The target was a thioredoxin, a thiol reductase from an unclassified member of the Halobacteriales.

Target sequence: MTVQLMDFYADWCGPCKTQDPILEEIEEDWDERFELVQIDVDEEQNIANEYQVRSLPTLIVENDDGIVERFVGVTQREDIETALEDAGA

The starting design was a 90-residue helical minibinder.

Starting sequence: SPFSATIRRIRRLLERVFSDKEGRRAVYRALQANLPMKDGHIVRVIIQKARRGKEAKILRLLRSPRAQELLYWLLSVLEEVDRAMEAANQ

All structures here are models, and every effect on binding comes from a computed interface score rather than an experiment.

The binder began with three helices against an acidic face of the target. From helix 2, Arg24, Tyr28 and Gln32 met the target's loop residues Glu43 and Glu44. Helix 3 crossed a target strand, placing His41 and Arg44 on the target's Val37 and Gln48 and Arg52 at its Gln38. From helix 4, Lys57 and Arg60 formed salt bridges in the target's patch of Glu28, Asp31 and Glu32. Each trial altered the binder and was compared with the baseline, the best design up to that point.

## Trial 1

R44W with K57H ranked far lower than the start, and no reliable pose emerged. The binder's Arg44 had paired with the target's Glu44, and Lys57 with its Glu28 and Asp31. Tryptophan and a mostly neutral histidine cannot replace those charges, though either change could have been responsible.

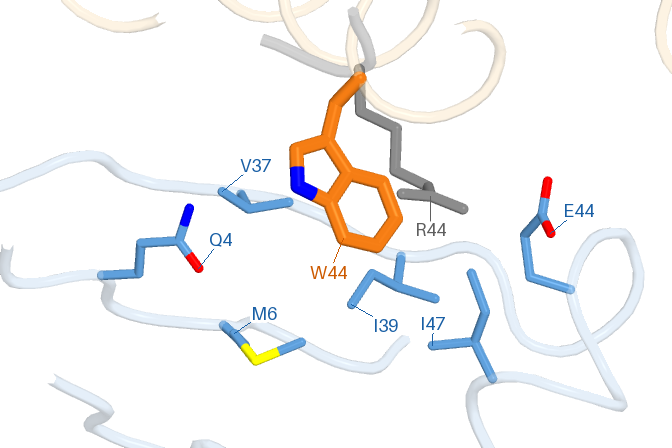
R44W near the target's Val37 and Glu44, with the old side chain gray, the new one orange and target residues blue. In every panel, a dashed line is a polar contact in that particular model; the text goes by what most predictions agree on, which may be fewer bonds.

## Trial 2

H41Q and Q48R together brought a large predicted loss. In helix 3, His41 had rested on the target's Gln4 and Val37, while Gln48 hydrogen-bonded to the backbone of its Gln38. The longer arginine may have fitted poorly against that strand, but the model was too uncertain to tell.

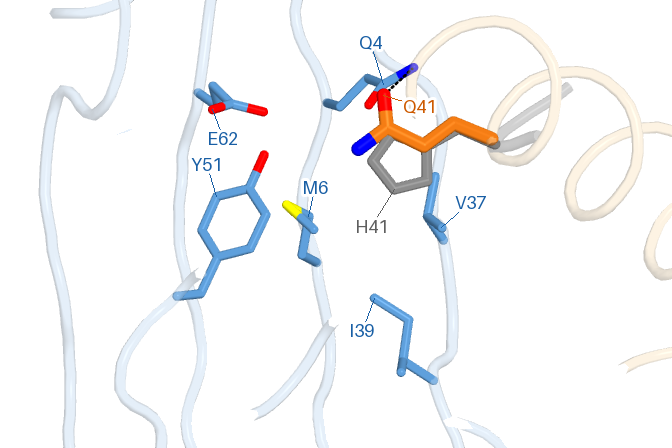
H41Q with the target's Gln4 and Val37.

## Trial 3

With R60E, the modelled interface deteriorated sharply, leaving no dependable placement. Arg60 had formed salt bridges with the target's Asp31 and Glu32, so a glutamate there probably turned attraction into repulsion.

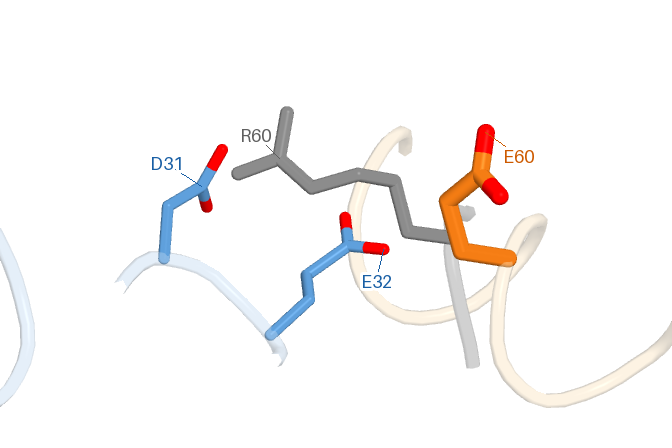
R60E with the target's Asp31 and Glu32.

## Trial 4

The combination of R25A and L61W was inferior by the score. Arg25 had only grazed the target's Glu43, and Leu61 its Glu35, yet the variant could not be docked with confidence. Such marginal contacts did not explain the result.

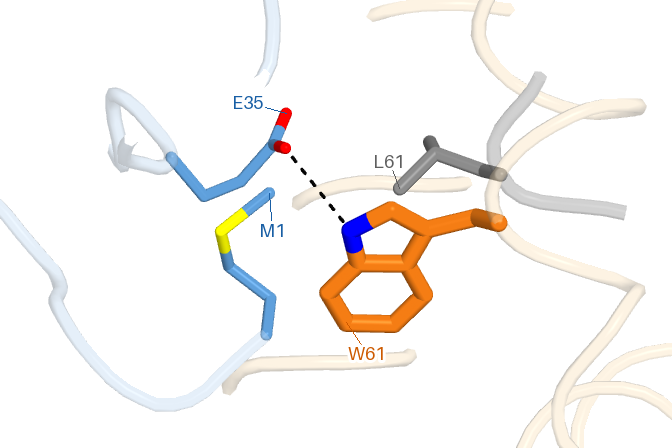
L61W with the target's Met1 and Glu35.

## Trial 5

R24K and K57R gave a large predicted gain and became the baseline. In helix 2, Arg24 had paired with the target's Glu43; Lys24 still lay against it but formed salt bridges with Asp11 and Asp40. In helix 4, Arg57 engaged the target's Glu27 in place of Glu28 and Asp31. Elsewhere, the binder's Gln48 gained a hydrogen bond to the target's Tyr9 and Arg52 a salt bridge to its Asp20, while Lys38 lost its link to target Asp64.

Both changes kept the positive charge while altering its reach and shape, which may have matched the carboxylates better. Their separate contributions were unknown.

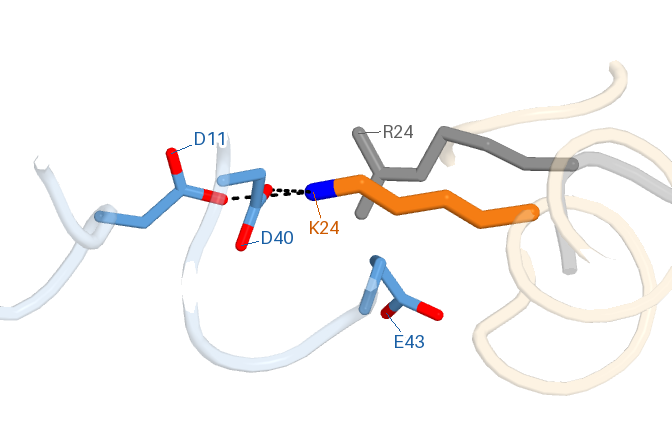
R24K with the target's Asp11, Asp40 and Glu43.

## Trial 6

K24D with Y28F ranked far below the new baseline and yielded no trustworthy pose. Aspartate put a negative charge where Lys24 had paired with the target's Asp11 and Asp40, making repulsion a likely cause. Tyr28, which had lain against the target's Glu43 and Glu44, also lost its hydroxyl, at an unknown cost.

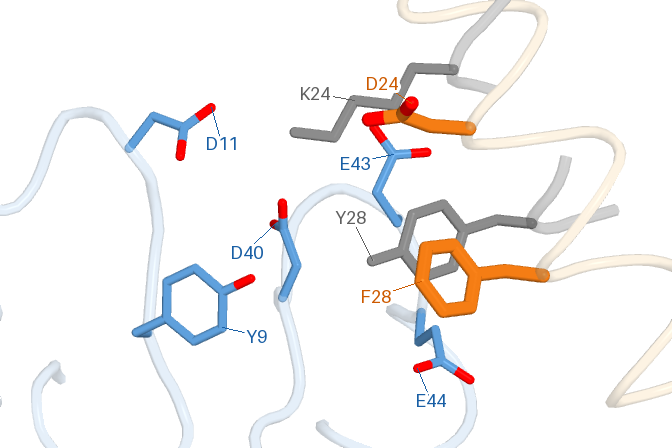
Y28F and K24D with the target's Asp11, Asp40, Glu43 and Glu44.

## Trial 7

R52S was expected to reduce affinity. Arg52 had reached from helix 3 to form a salt bridge with the target's Asp20 and a hydrogen bond with its Gln38. The short serine kept no stable contact, and the binder's links to target Asp11 and Tyr9 also disappeared. Apparently nothing made up for these losses.

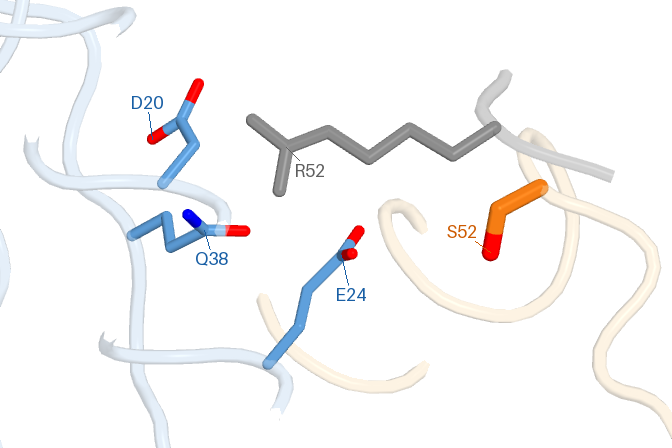
R52S with the target's Asp20, Glu24 and Gln38.

## Trial 8

For H41Y with K49H, the score was far inferior. Tyr41 covered more of the target than histidine had, adding Gln4 and Met6 to Val37. However, His49 only brushed the target's Glu27, the former salt-bridge partner of Lys49, and the binder's bonds to target Tyr9 and Asp20 were lost. The extra packing did not compensate, although neither change could be singled out.

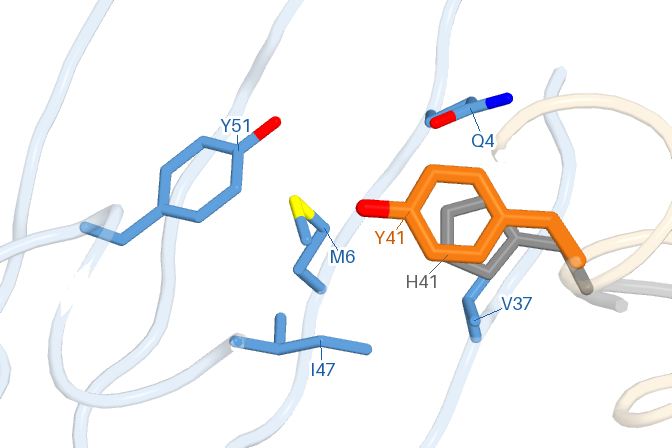
H41Y with the target's Gln4, Met6 and Val37.

## Trial 9

I42V left the ranking essentially unchanged and was not kept. Ile42 had scarcely reached the target's Glu35, and the smaller valine made no lasting contact. Trimming this peripheral side chain seemed to cost little.

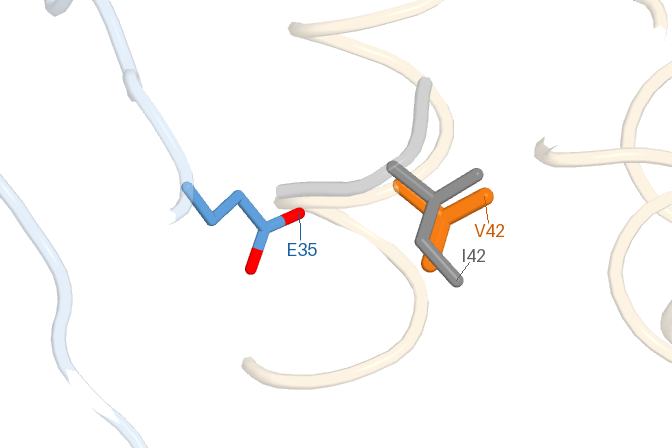
I42V with the target's Glu35.

## Trial 10

I42W combined with R60Q produced a large predicted loss. Trp42 settled on the target's Thr2 and Glu35, and Gln60 on its Glu32, which Arg60 had been touching only lightly. The whole binder shifted, and helix 2 lost contacts with the target's Asp11 and Glu43. The bulky indole may have displaced it, but the missing charge could also have mattered.

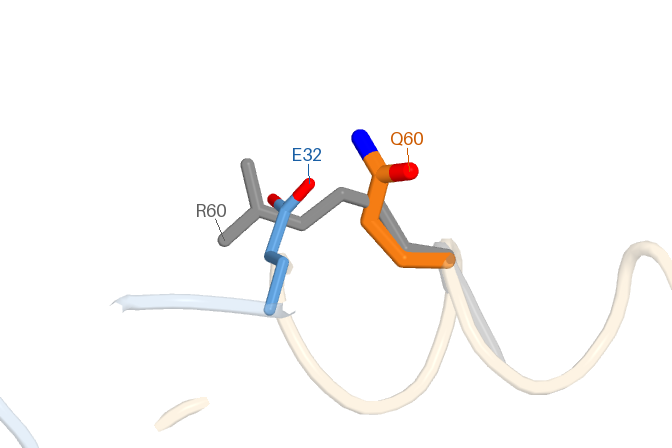
R60Q with the target's Glu32, the old binder laid onto the new pose.

## Trial 11

R60H ranked lower. His60 packed against and hydrogen-bonded to the target's Glu32, a closer contact than Arg60 had made in the baseline. Farther away, the binder's Arg25 lost a salt bridge to target Glu43, and Gln48 its bond to target Tyr9. Positive charge near this acidic loop may have helped even without a tight pairing.

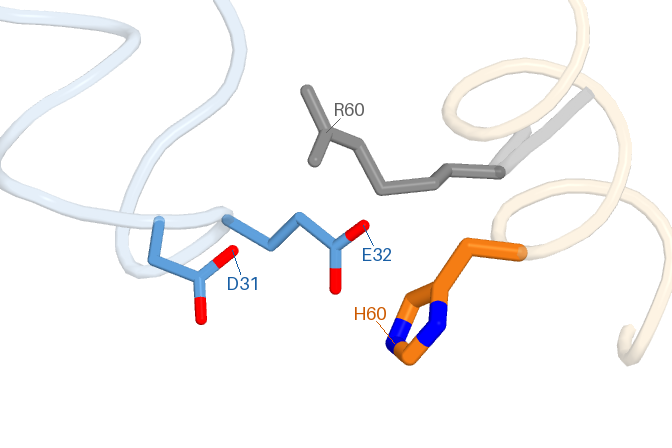
R60H with the target's Asp31 and Glu32.

## Trial 12

Under Y28H and Q48L, the modelled interface deteriorated greatly. His28 kept the tyrosine's packing and added a hydrogen bond to the target's Glu44. Leu48 lay on the target's Leu36 and Gln38 but could not hydrogen-bond to Tyr9 as glutamine had. The binder's Gln32 also released target Glu44, and Arg52 moved from target Asp20 to Glu27. Disruption of this polar network was a plausible cause, with both changes suspect.

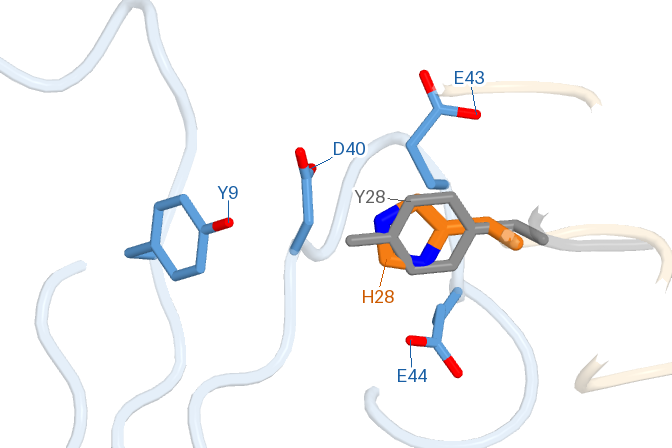
Y28H with the target's Asp40, Glu43 and Glu44.

## Trial 13

R57F was expected to reduce affinity greatly, and its pose was unreliable. Arg57 had packed against the target's Glu27 and paired with its charge. A phenyl ring offers carboxylates no comparable partner, which suggested that this position needed a cation.

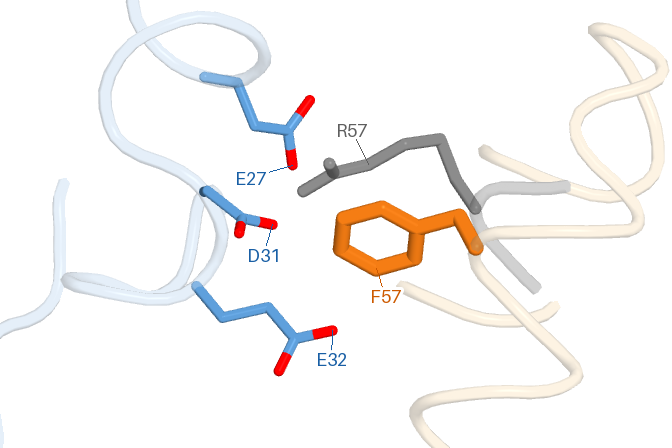
R57F with the target's Glu27, Asp31 and Glu32.

## Trial 14

L31Q ranked far lower. Leu31, in helix 2, had hardly met the target's Glu44, whereas Gln31 hydrogen-bonded to it. Meanwhile, the binder's Gln48 switched from the target's Tyr9 to the backbone of Gln38. These contacts did not account for so large a drop; the leucine may have supported the binder's own helix packing.

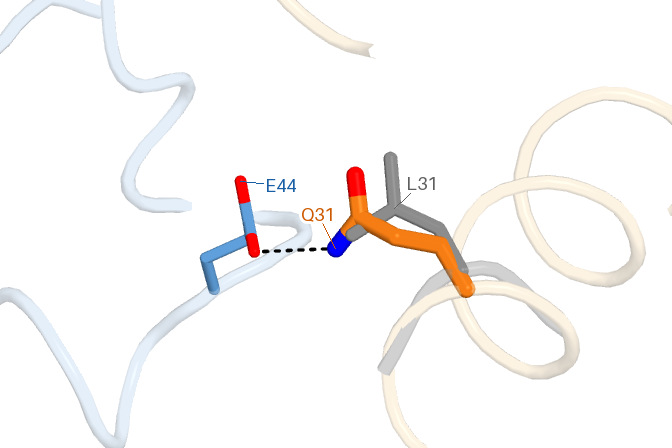
L31Q with the target's Glu44.

## Trial 15

R44D led to a large predicted loss, with no credible pose. The binder's Arg44 had laid its long side chain on the target's Val37 and paired with the target's Glu44. Aspartate was probably too short for that packing and repelled by the glutamate.

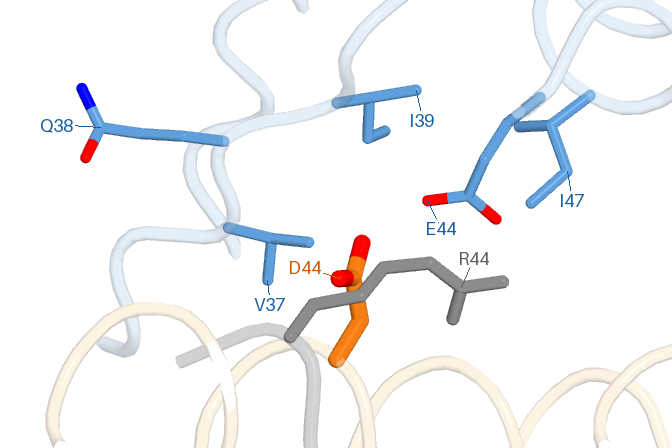
R44D with the target's Val37 and Glu44.

## Trial 16

With R52H and K54R, the modelled interface improved, and both were carried forward. His52 gave up the arginine's bonds to the target's Asp20 and Gln38, remaining just within reach of Asp20. In the adjoining binder loop, Arg54 packed on the target's Glu24 and formed a salt bridge where lysine had made only glancing contact. The binder's Tyr28 also gained packing on target Asp40, and Gln48 on target Tyr9 and Gln38.

Since removing Arg52 had been costly in trial 7, these new contacts may have offset its loss here, though neither change was tested alone.

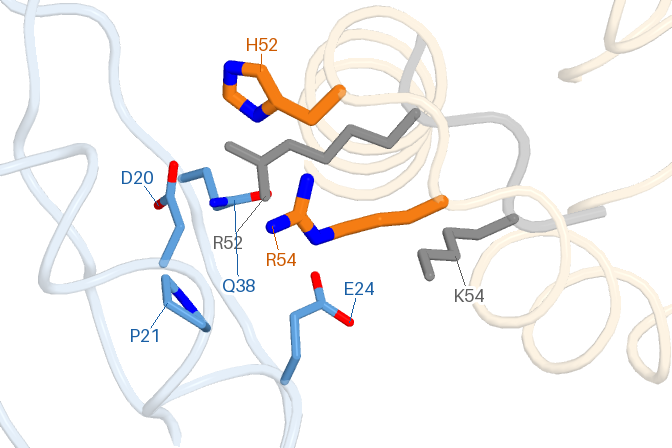
R52H and K54R with the target's Asp20, Glu24 and Gln38.

## Trial 17

V45N was superior by the score and joined the baseline. Val45, in helix 3, had simply rested on the target's Leu36; Asn45 hydrogen-bonded to that residue's backbone. A small amide suits an exposed strand backbone, which probably contributed to the gain. Salt bridges also rearranged: the binder's Lys49 and Arg54 lost theirs to target Glu24, while Arg54 gained one to target Glu27 and Arg57 to target Asp31.

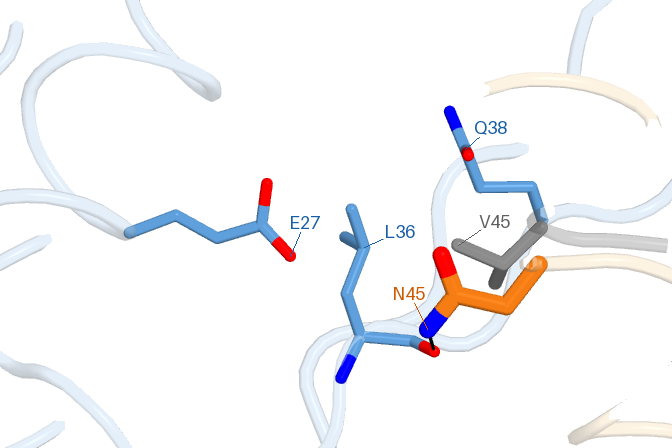
V45N with the target's Glu27, Leu36 and Gln38.

## Trial 18

H41Q, this time alone, ranked level with the baseline and was not adopted. Gln41 lay on the target's Val37 just as histidine had, so the ring seemed dispensable. This pointed toward Q48R as the problem in trial 2, although the baseline had changed since then.

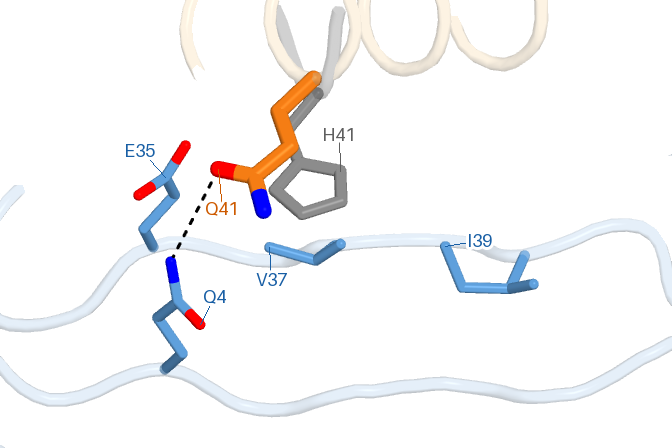
H41Q with the target's Gln4, Glu35 and Val37.

## Trial 19

K24R with R44L was far inferior by the score, and the pose became uncertain. Lys24 had paired with the target's Asp11 and Asp40, and the binder's Arg44 with the target's Glu44. Leucine removed the latter charge, consistent with earlier losses at position 44, but restoring arginine at 24 may also have hurt.

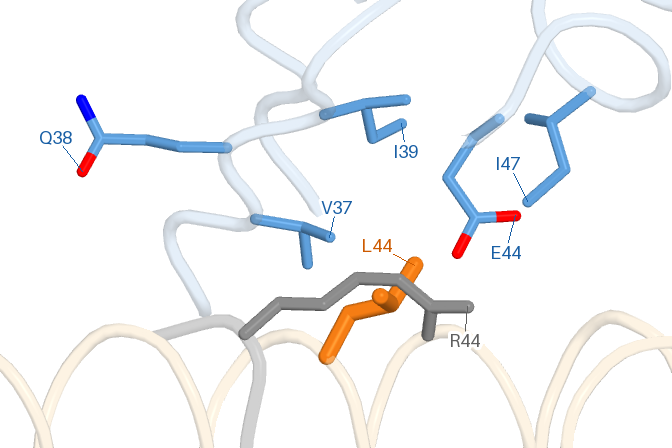
R44L with the target's Val37 and Glu44.

## The final design

The best design came from trial 17 and carried R24K, V45N, R52H, K54R and K57R. It ranked far higher than the start, and its interface was predicted with confidence.

Final sequence: SPFSATIRRIRRLLERVFSDKEGKRAVYRALQANLPMKDGHIVRNIIQKARHGREARILRLLRSPRAQELLYWLLSVLEEVDRAMEAANQ

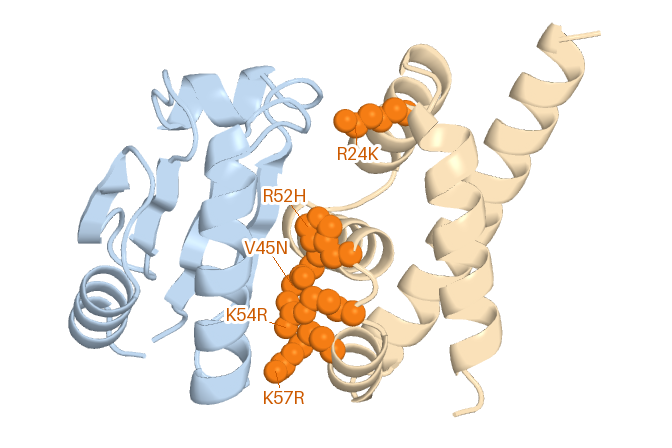
The final complex, with the target pale blue, the binder pale orange and side chains that differ from the start as orange spheres.

## What the target wants

The predictions favored positive side chains spread across this acidic face. In the final model, the binder's Lys24 met the target's Asp11 and Asp40, and Arg44 met its Glu44. Lys49, Arg54, Arg57 and Arg60 lined the target's stretch from Glu24 to Asp31, while Arg51 and Arg63 reached target Asp11 and Glu32. Single changes supported keeping the charges at 44, 57 and 60; the evidence for lysine at 24 and arginine at 54 came only from paired changes.

Between the charges, the models favored neutral polar groups: Asn45 at the target's Leu36 backbone, Gln48 at its Tyr9, and Tyr28 and Gln32 at its Glu43 and Glu44 loop. Binder position 41 accepted histidine or glutamine, and position 42 isoleucine or valine.

The predictions argued against acidic residues facing the target's carboxylates, nonpolar replacements for salt-bridging residues, serine at binder position 52, and glutamine in place of Leu31. An added contact was not enough by itself: several variants gained a hydrogen bond or more packing yet ranked lower, with established contacts lost elsewhere.